The target is a bacterial CENP-V/GFA domain-containing protein.

Target sequence: MSKLTGSCLCGARRYEINGEVQGVYICHCSLCRKASGSVGNSILIVPKEHFRWIQGADHGITYELRPTYTITRCKTCGTPLPAEEDAKAVYVTAGTLDVPLGFGICTHLFCASRADWDRDNIDTQFRSEL

Starting nanobody (VHH), numbered sequentially along the chain: EVQLLESGGGLVQPGGSLRLSCAASGFTLNKFFMSWVRQAPGKGPEWVSGILGIVGLTYYADSVKGRFTISRDNSKNTLYLQMNSLRAEDTAVYYCARNKGIGIKHRYEFDYRGQGTLVTVSS

Predicted complex (target, then binder):
């Protein structure tokens, strides 16, 4: 797999991924929907040895709802970026990647908690451009 | 339908070894965090080990670290637990489980669990 790079909206936090990764996962639980302000949280799971910060590793602000649920965002632009890690992996917000992954969603988690509007209607429009 | 079927339990002397298997069907095993959990009589469940997906990240409880090895065979959609240097306190029903979330912080949150296989360590 080629090297992946990602960044927050303002560029203050930047990272590289070099090596195998797992994902993408979409978590649809109500906490992840609120934390993202969207259909859910998109997650790429990266072994720690494949991940490094290029800059801004300490440029985040973290909210802790509880020990098992925290949210970290860029202090400047608010982009949700990885800061909570388990002992062996970094959980990367897939929307912050700057380059194509080459593969899609492998698993939707907590599907029973999807928002009722997180679906296509029979008349939903699909546009290749605006 | 999701099914998990454990096998390989039995009676073994202290210091012995056993290999547990869990055949999964109805889903692709390597796309989930998968766990072994055990329950001794009169005790609550104890998480033993977990493995995450294709990347193969493995996690162990301190009580089994160095003695147990989790693995999988993706071509057979099967999870394994190699148990070495068994002790009397390892006696329990061992369950294979699929976790609801990803990673060790979700190690006790399951959406599917097998029927279990009994391991008895006794002289």
């Amino acid at each position: 797999m080629s090297k992946l790079t990602g960044s927050c909206l303002c560029g203050a936090r930047r990272y590289e991924i070099n090596g195998e990764v797992q994902g993408v996962y979409i978590c649809h639980c109500s906490l992840c929907r609120k934390a993202s302000g969207s259909v859910g949280n998109s997650i790429l799971i990266v072994p720690k040895e494949h991940f490094r910060w290029i800059q801004g590793a300490d440029h985040g602000i973290t909210y802790e709802l509880r020990p098992t649920y925290t949210i970290t965002r860029c202090k400047t632009c608010g982009t949700p970026l990885p800061a909570e890690e388990d002992a062996k992996a970094v959980y990367v917000t897939a929307g912050t990647l700057d380059v194509p992954l080459g593969f899609g969603i492998c698993t939707h988690l907590f599907c029973a908690s999807r928002a009722d509007w997180d679906r296509d209607n029979i008349d939903t429009q699909f546009r290749s451009e605006l | 339908e999701v099914q998990l079927l454990e096998s390989g339990g039995g009676l073994v002397q202290p210091g012995g070894s056993l290999r547990l298997s869990c055949a999964a069907s109805g889903f692709t095993l390597n796309k989930f965090f998968m766990s072994w959990v055990r329950q001794a009589p009169g005790k609550g469940p104890e998480w033993v080990s977990g493995i995450l997906g294709i990347v193969g990240l493995t996690y162990y409880a301190d009580s089994v670290k160095g003695r147990f090895t989790i693995s999988r065979d993706n071509s057979k959609n099967t999870l394994y637990l190699q148990m070495n240097s068994l002790r009397a306190e390892d006696t329990a029903v061992y369950y294979c489980a699929r976790n609801k979330g990803i990673g060790i912080k979700h190690r006790y949150e399951f959406d599917y669990r097998g029927q279990g296989t009994l391991v008895t360590v006794s002289s």

All structures and effects on binding are computed predictions, not measurements.

## Mutant 1: F32Q/V55Y/L57T

Variant F32Q/V55Y/L57T is predicted to be strongly affinity-lowering relative to the start, which remains the running best. Originally, CDR1 residue F32 rests on target T107, while in CDR2, V55 meets target E20, V21, Q22 and P47, and L57 also covers P47. The mutant cannot be placed reliably on the target. Lost nonpolar packing or crowding by tyrosine could be responsible, but the swaps cannot be judged separately.

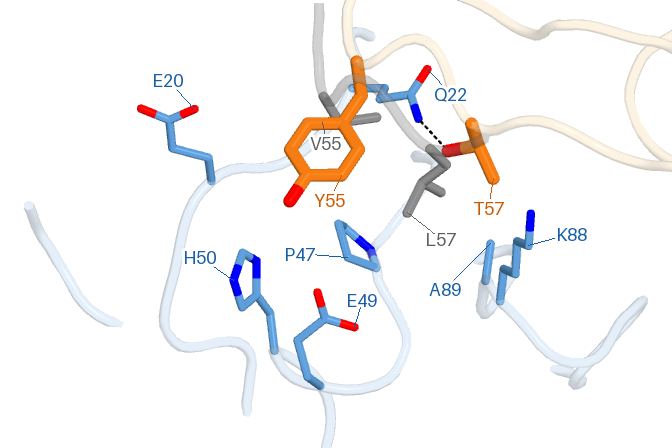
V55Y and L57T near target E20, Q22, P47 and K88, with old side chains gray, new ones orange and target residues blue. Dashes in these pictures mark polar contacts in a single prediction; the text counts only contacts that most of the models share.

## Mutant 2: K31G/L52F/I54L

Predicted binding after K31G/L52F/I54L is much weaker. In the running best, the binder's K31 backbone hydrogen-bonds to target Y25 and T107, its I54 backbone bonds to target Q22, and its L52 lies against target I45. No dependable binding arrangement emerges. A looser CDR1 and reshaped CDR2 side chains are both possible causes.

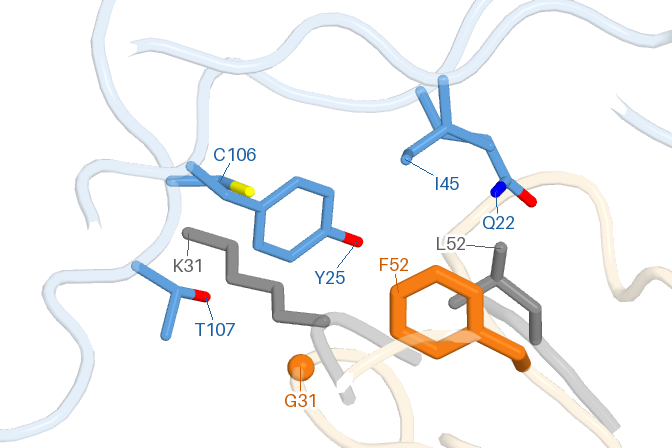
L52F and K31G beside target Q22, Y25, I45 and T107.

## Mutant 3: V55Y/T58Y/I102M

With V55Y/T58Y/I102M, the binder is expected to hold the target far less firmly. Besides V55, these swaps alter binder T58, whose backbone bonds to target K88, and CDR3 residue I102, which sits against target Y25 and I45. Each replaces a compact, branched side chain with a longer one that may fit poorly, though the new geometry is too uncertain to tell.

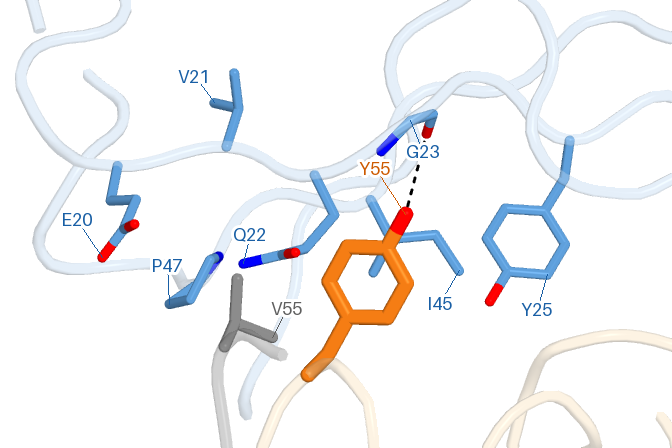
V55Y among target E20, V21, Q22, I45 and P47.

## Mutant 4: I54T/L57F/G103L

With I54T/L57F/G103L, computed binding goes down sharply. Beforehand, binder I54 bonds to target Q22 through its backbone, L57 leans on target P47, and G103 only grazes target Y91. The mutant has no trustworthy placement, so added polarity at 54 cannot be distinguished from added bulk at 57 and 103 as the cause.

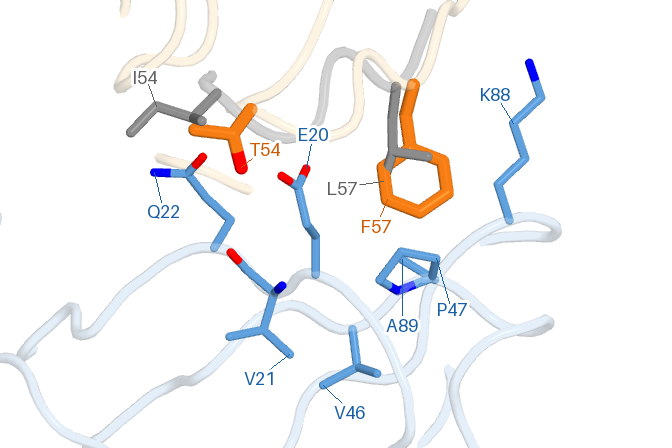
L57F and I54T near target Q22, P47, K88 and A89.

## Mutant 5: Y59H

The binder bearing Y59H is predicted to underperform the running best by a wide margin. In CDR2, Y59 hydrogen-bonds to target D86 and lies against the loop carrying D86 and K88. With histidine, no convincing complex forms. The smaller ring probably cannot supply both the reach and the packing surface of tyrosine.

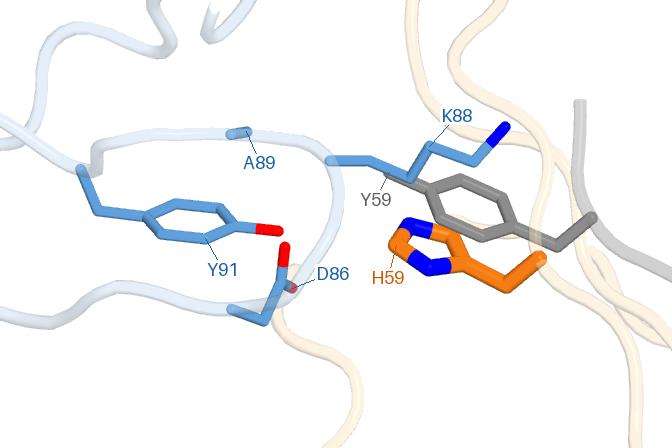
Y59H beside target D86, K88, A89 and Y91.

## Mutant 6: K105Y

For the K105Y variant, modelled binding deteriorates, and the start remains the running best. CDR3 residue K105 makes only glancing contact with target T68, and the mutant's position is uncertain, so the contacts do not explain the loss. Removing a positive charge near target E84 and E85 may contribute.

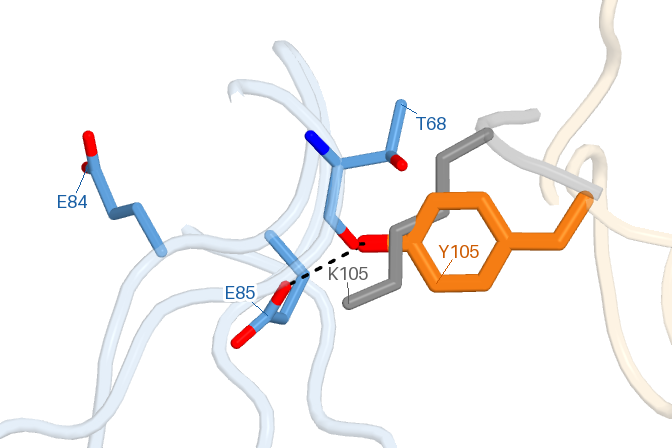
K105Y near target T68, E84 and E85.

## Mutant 7: K31P

Variant K31P is predicted to be affinity-enhancing and becomes the running best. Proline keeps this CDR1 position's backbone bond to target Y25 but loses that to T107. Binder I54 switches its backbone bond from target Q22 to Y25 and gains packing against target C106. Binder L57 reaches target A89, while V55 stops packing against target V21 and Q22. Proline's restricted backbone may favor this altered seating of the loops.

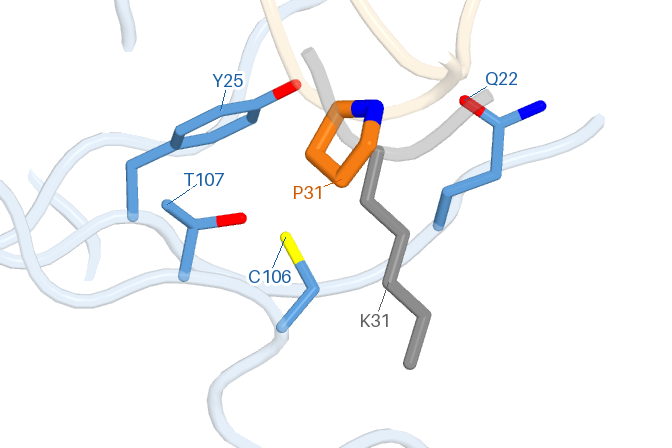
K31P beside target Q22, Y25, C106 and T107.

## Mutant 8: N30S

Computed binding after N30S is about the same, and the swap is not kept. With P31 in place, binder N30 has no persistent partner on the target, and serine merely brushes target Y25. Exchanging small polar residues at this edge of CDR1 appears to matter little.

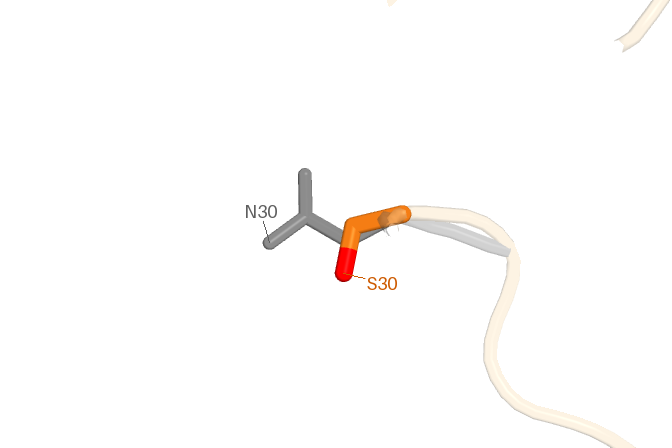
N30S, with no target residue close enough to be drawn.

## Mutant 9: I54F

With I54F, the binder is predicted to hold the target more firmly, making K31P/I54F the running best. Like isoleucine, phenylalanine at this CDR2 position contacts target Q22 and C106 and bonds through its backbone to target Y25. The unchanged contacts do not explain the gain, although the ring may cover the same patch more fully.

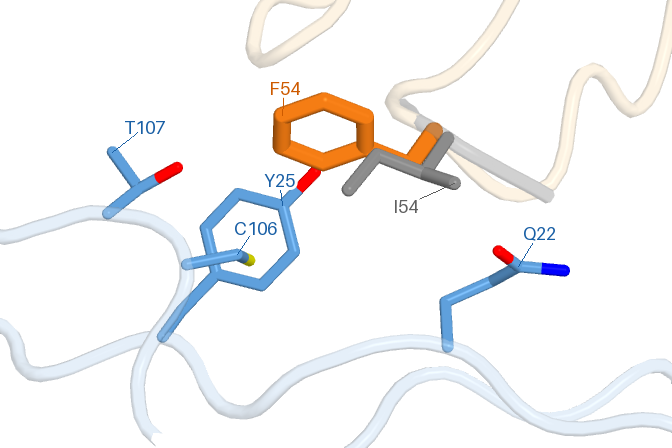
I54F beside target Q22, Y25, C106 and T107.

## Mutant 10: P31N/F54I/G103K

With P31N/F54I/G103K, predicted binding goes up. Because position 54 returns to isoleucine, the new running best is K31N/G103K relative to the start.

Binder N31 makes backbone bonds to target Y25 and T107 and a further hydrogen bond to the backbone of target C106. Binder I54 keeps the contacts of F54 and adds packing against target Y25. In CDR3, where glycine scarcely reached target Y91, K103 lies against that ring and forms a salt bridge with target E85. Binder F32, V55 and K100 also gain contact with target T107, I45 and F110, respectively. The new polar pairings plausibly help, but this mutant isolates no single swap.

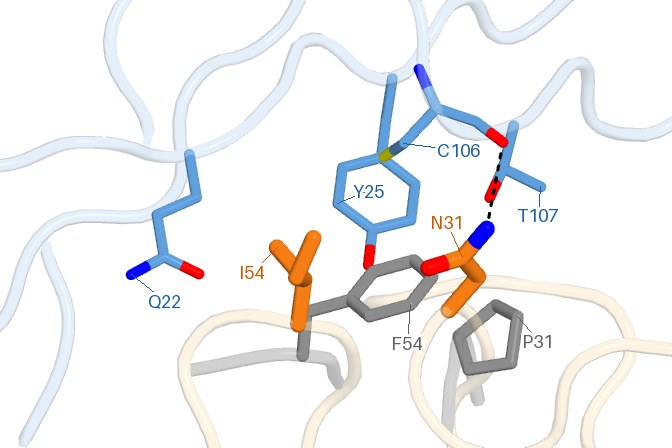
F54I and P31N near target Q22, Y25, C106 and T107.

## Mutant 11: V55Y/Y59I/G101F

The binder bearing V55Y/Y59I/G101F is expected to fall far short of the running best. Before the swaps, binder V55 sits against target I45 and P47, Y59 bonds to target D86, and G101 skims target L109 and F110. No credible complex results. Isoleucine lacks tyrosine's hydroxyl, and the new rings may crowd the interface. Every mutant containing V55Y fares badly, but always alongside other swaps.

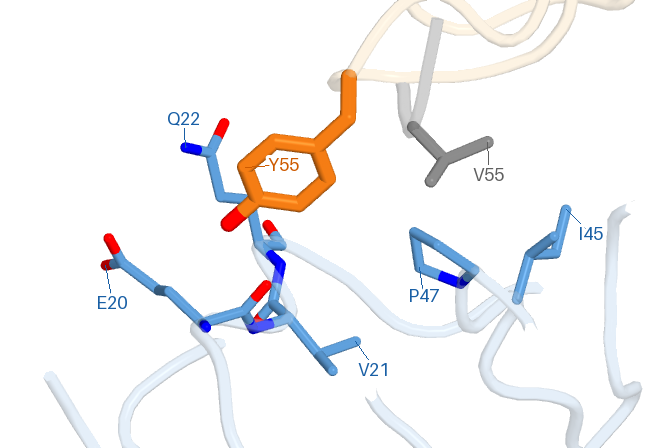
V55Y, laid onto the earlier design's pose, near target E20, Q22, I45 and P47.

## Mutant 12: K103D

For the K103D variant, predicted binding deteriorates severely. Aspartate still contacts target Y91 and even hydrogen-bonds to it, but the salt bridge to target E85 disappears. The binder shifts, and despite some new contacts, its N31 loses hydrogen bonds to target C106 and T107. Repulsion between aspartate and E85 is a likely cause, supporting a role for the positive charge of K103.

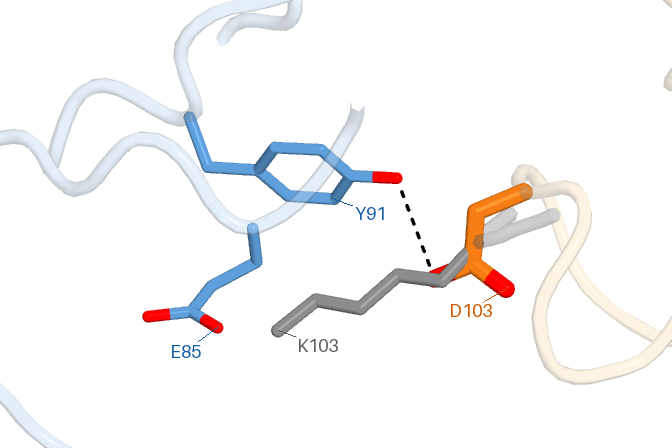
K103D beside target E85 and Y91.

## Mutant 13: L57K

Variant L57K is computed to be strongly affinity-lowering. Binder L57 nestles against target P47, K88 and A89, whereas the lysine mutant finds no well-defined position. This patch seems to suit a nonpolar side chain: lysine would bring a charge that is costly to bury and close to the like charge of target K88.

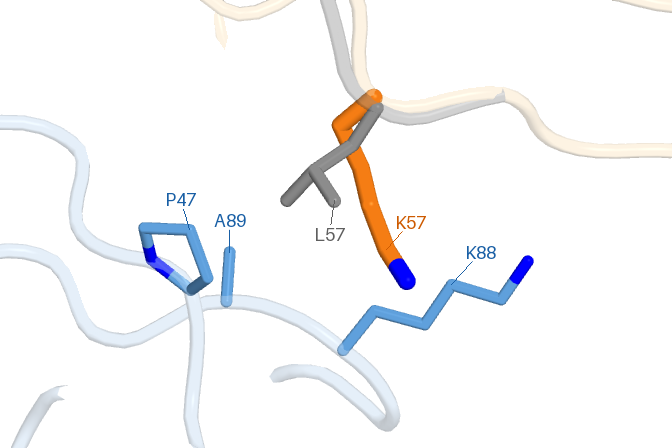
L57K, laid onto the earlier design's pose, beside target P47, K88 and A89.

## Mutant 14: I102V

Modelled binding after I102V is weaker. Binder I102 spans target strand residues Y25, I43, I45 and L109, and its backbone bonds to target Y91. Valine retains only the Y25 and I45 contacts. Elsewhere, backbone bonds to target Q22 appear, but binder N31 loses its bonds to target C106 and T107. One carbon shorter, valine probably underfills this hydrophobic patch.

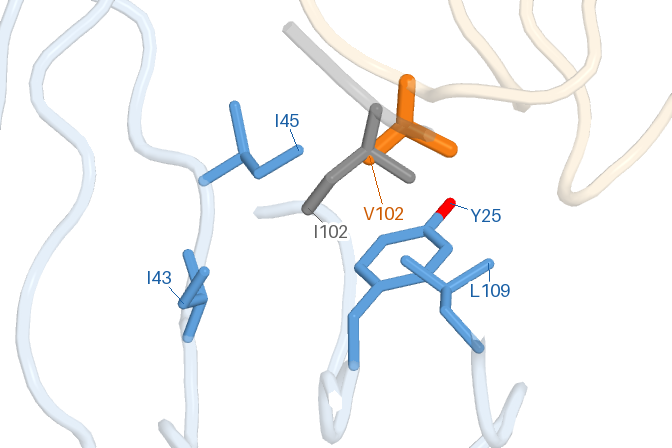
I102V among target Y25, I43, I45 and L109.

## Mutant 15: I102Y

With I102Y, the binder is expected to hold the target less firmly, so isoleucine stays. Tyrosine keeps contact with target I43, I45 and L109 and adds packing against C27 and Y91, but gives up Y25. The backbone bond to target Y91 now comes from binder I104. Together with I102V, this suggests that shape matters more here than size alone.

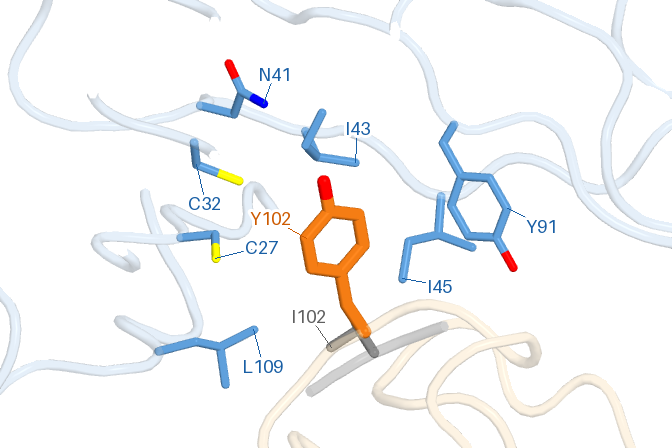
I102Y among target C27, I43, I45, Y91 and L109.

## Mutant 16: N31S

With N31S, computed binding goes down, and asparagine is retained. Serine preserves the backbone bonds to target Y25 and T107 but lacks the bond to the backbone of target C106, probably because it is too short. New contact between binder K105 and target T68 does not make up the difference.

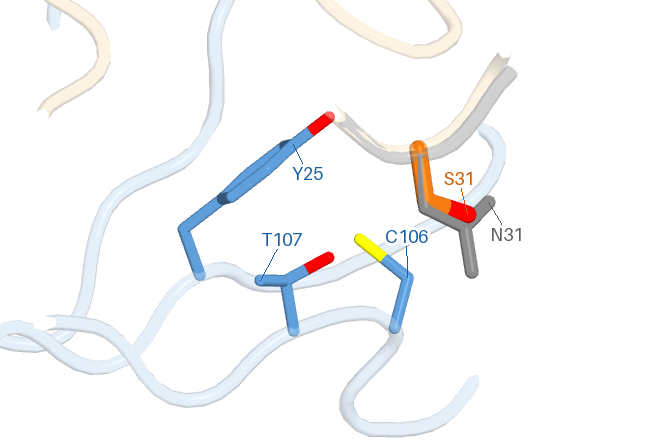
N31S beside target Y25, C106 and T107.

## Mutant 17: G53M

The binder bearing G53M is predicted to underperform the running best substantially. CDR2 residue G53 lies just within reach of target Y25, and methionine makes no lasting target contact. Backbone bonds from binder N31 to target T107 and from binder I54 to target Y25 are lost, with I54 bonding to target Q22 instead. Glycine's small size or flexibility may let the neighboring residues seat closely.

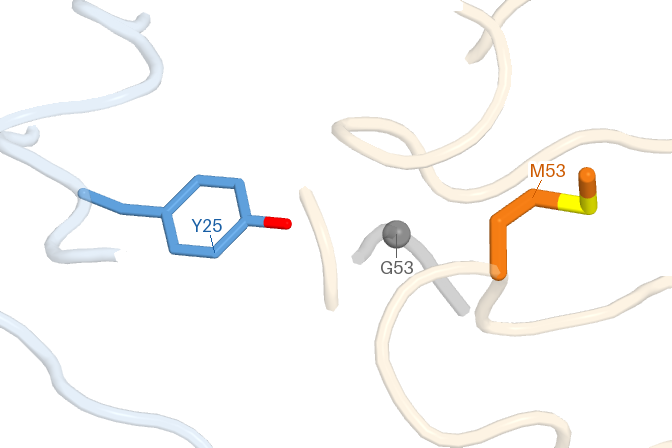
G53M near target Y25.

## What the target wants from a binder

The best design overall is mutant 10, which differs from the start by K31N/G103K. It is predicted to bind far better than the start, with moderate confidence in the modelled interface.

Final sequence: EVQLLESGGGLVQPGGSLRLSCAASGFTLNNFFMSWVRQAPGKGPEWVSGILGIVGLTYYADSVKGRFTISRDNSKNTLYLQMNSLRAEDTAVYYCARNKGIKIKHRYEFDYRGQGTLVTVSS

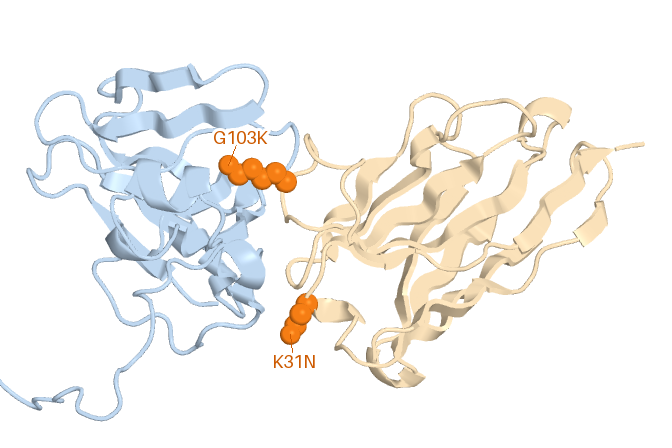
The whole final complex, with the target pale blue, the binder pale orange and the side chains changed by K31N/G103K as orange spheres.

The predictions favor hydrophobic packing flanked by specific polar pairings. In CDR3, they prefer isoleucine at 102, over valine or tyrosine, against target Y25, I43, I45 and L109, and lysine at 103 beside target E85 and Y91. Binder K105 also forms a salt bridge with E85 in the final complex. In CDR1, they favor asparagine at 31, which reaches the backbone of target C106, while position 30 tolerates serine.

In CDR2, they favor glycine at 53, leucine at 57 against target P47, K88 and A89, and tyrosine at 59 for its bond to target D86. Position 54 accommodates isoleucine or phenylalanine, with phenylalanine preferred alongside P31. Binder F32, L52 and V55 add nonpolar packing, although none is tested alone.

The predictions disfavor a negative charge facing target E85, a positive charge at binder position 57, bulk at 53, and loss of the tyrosine at 59 or the lysine at 105.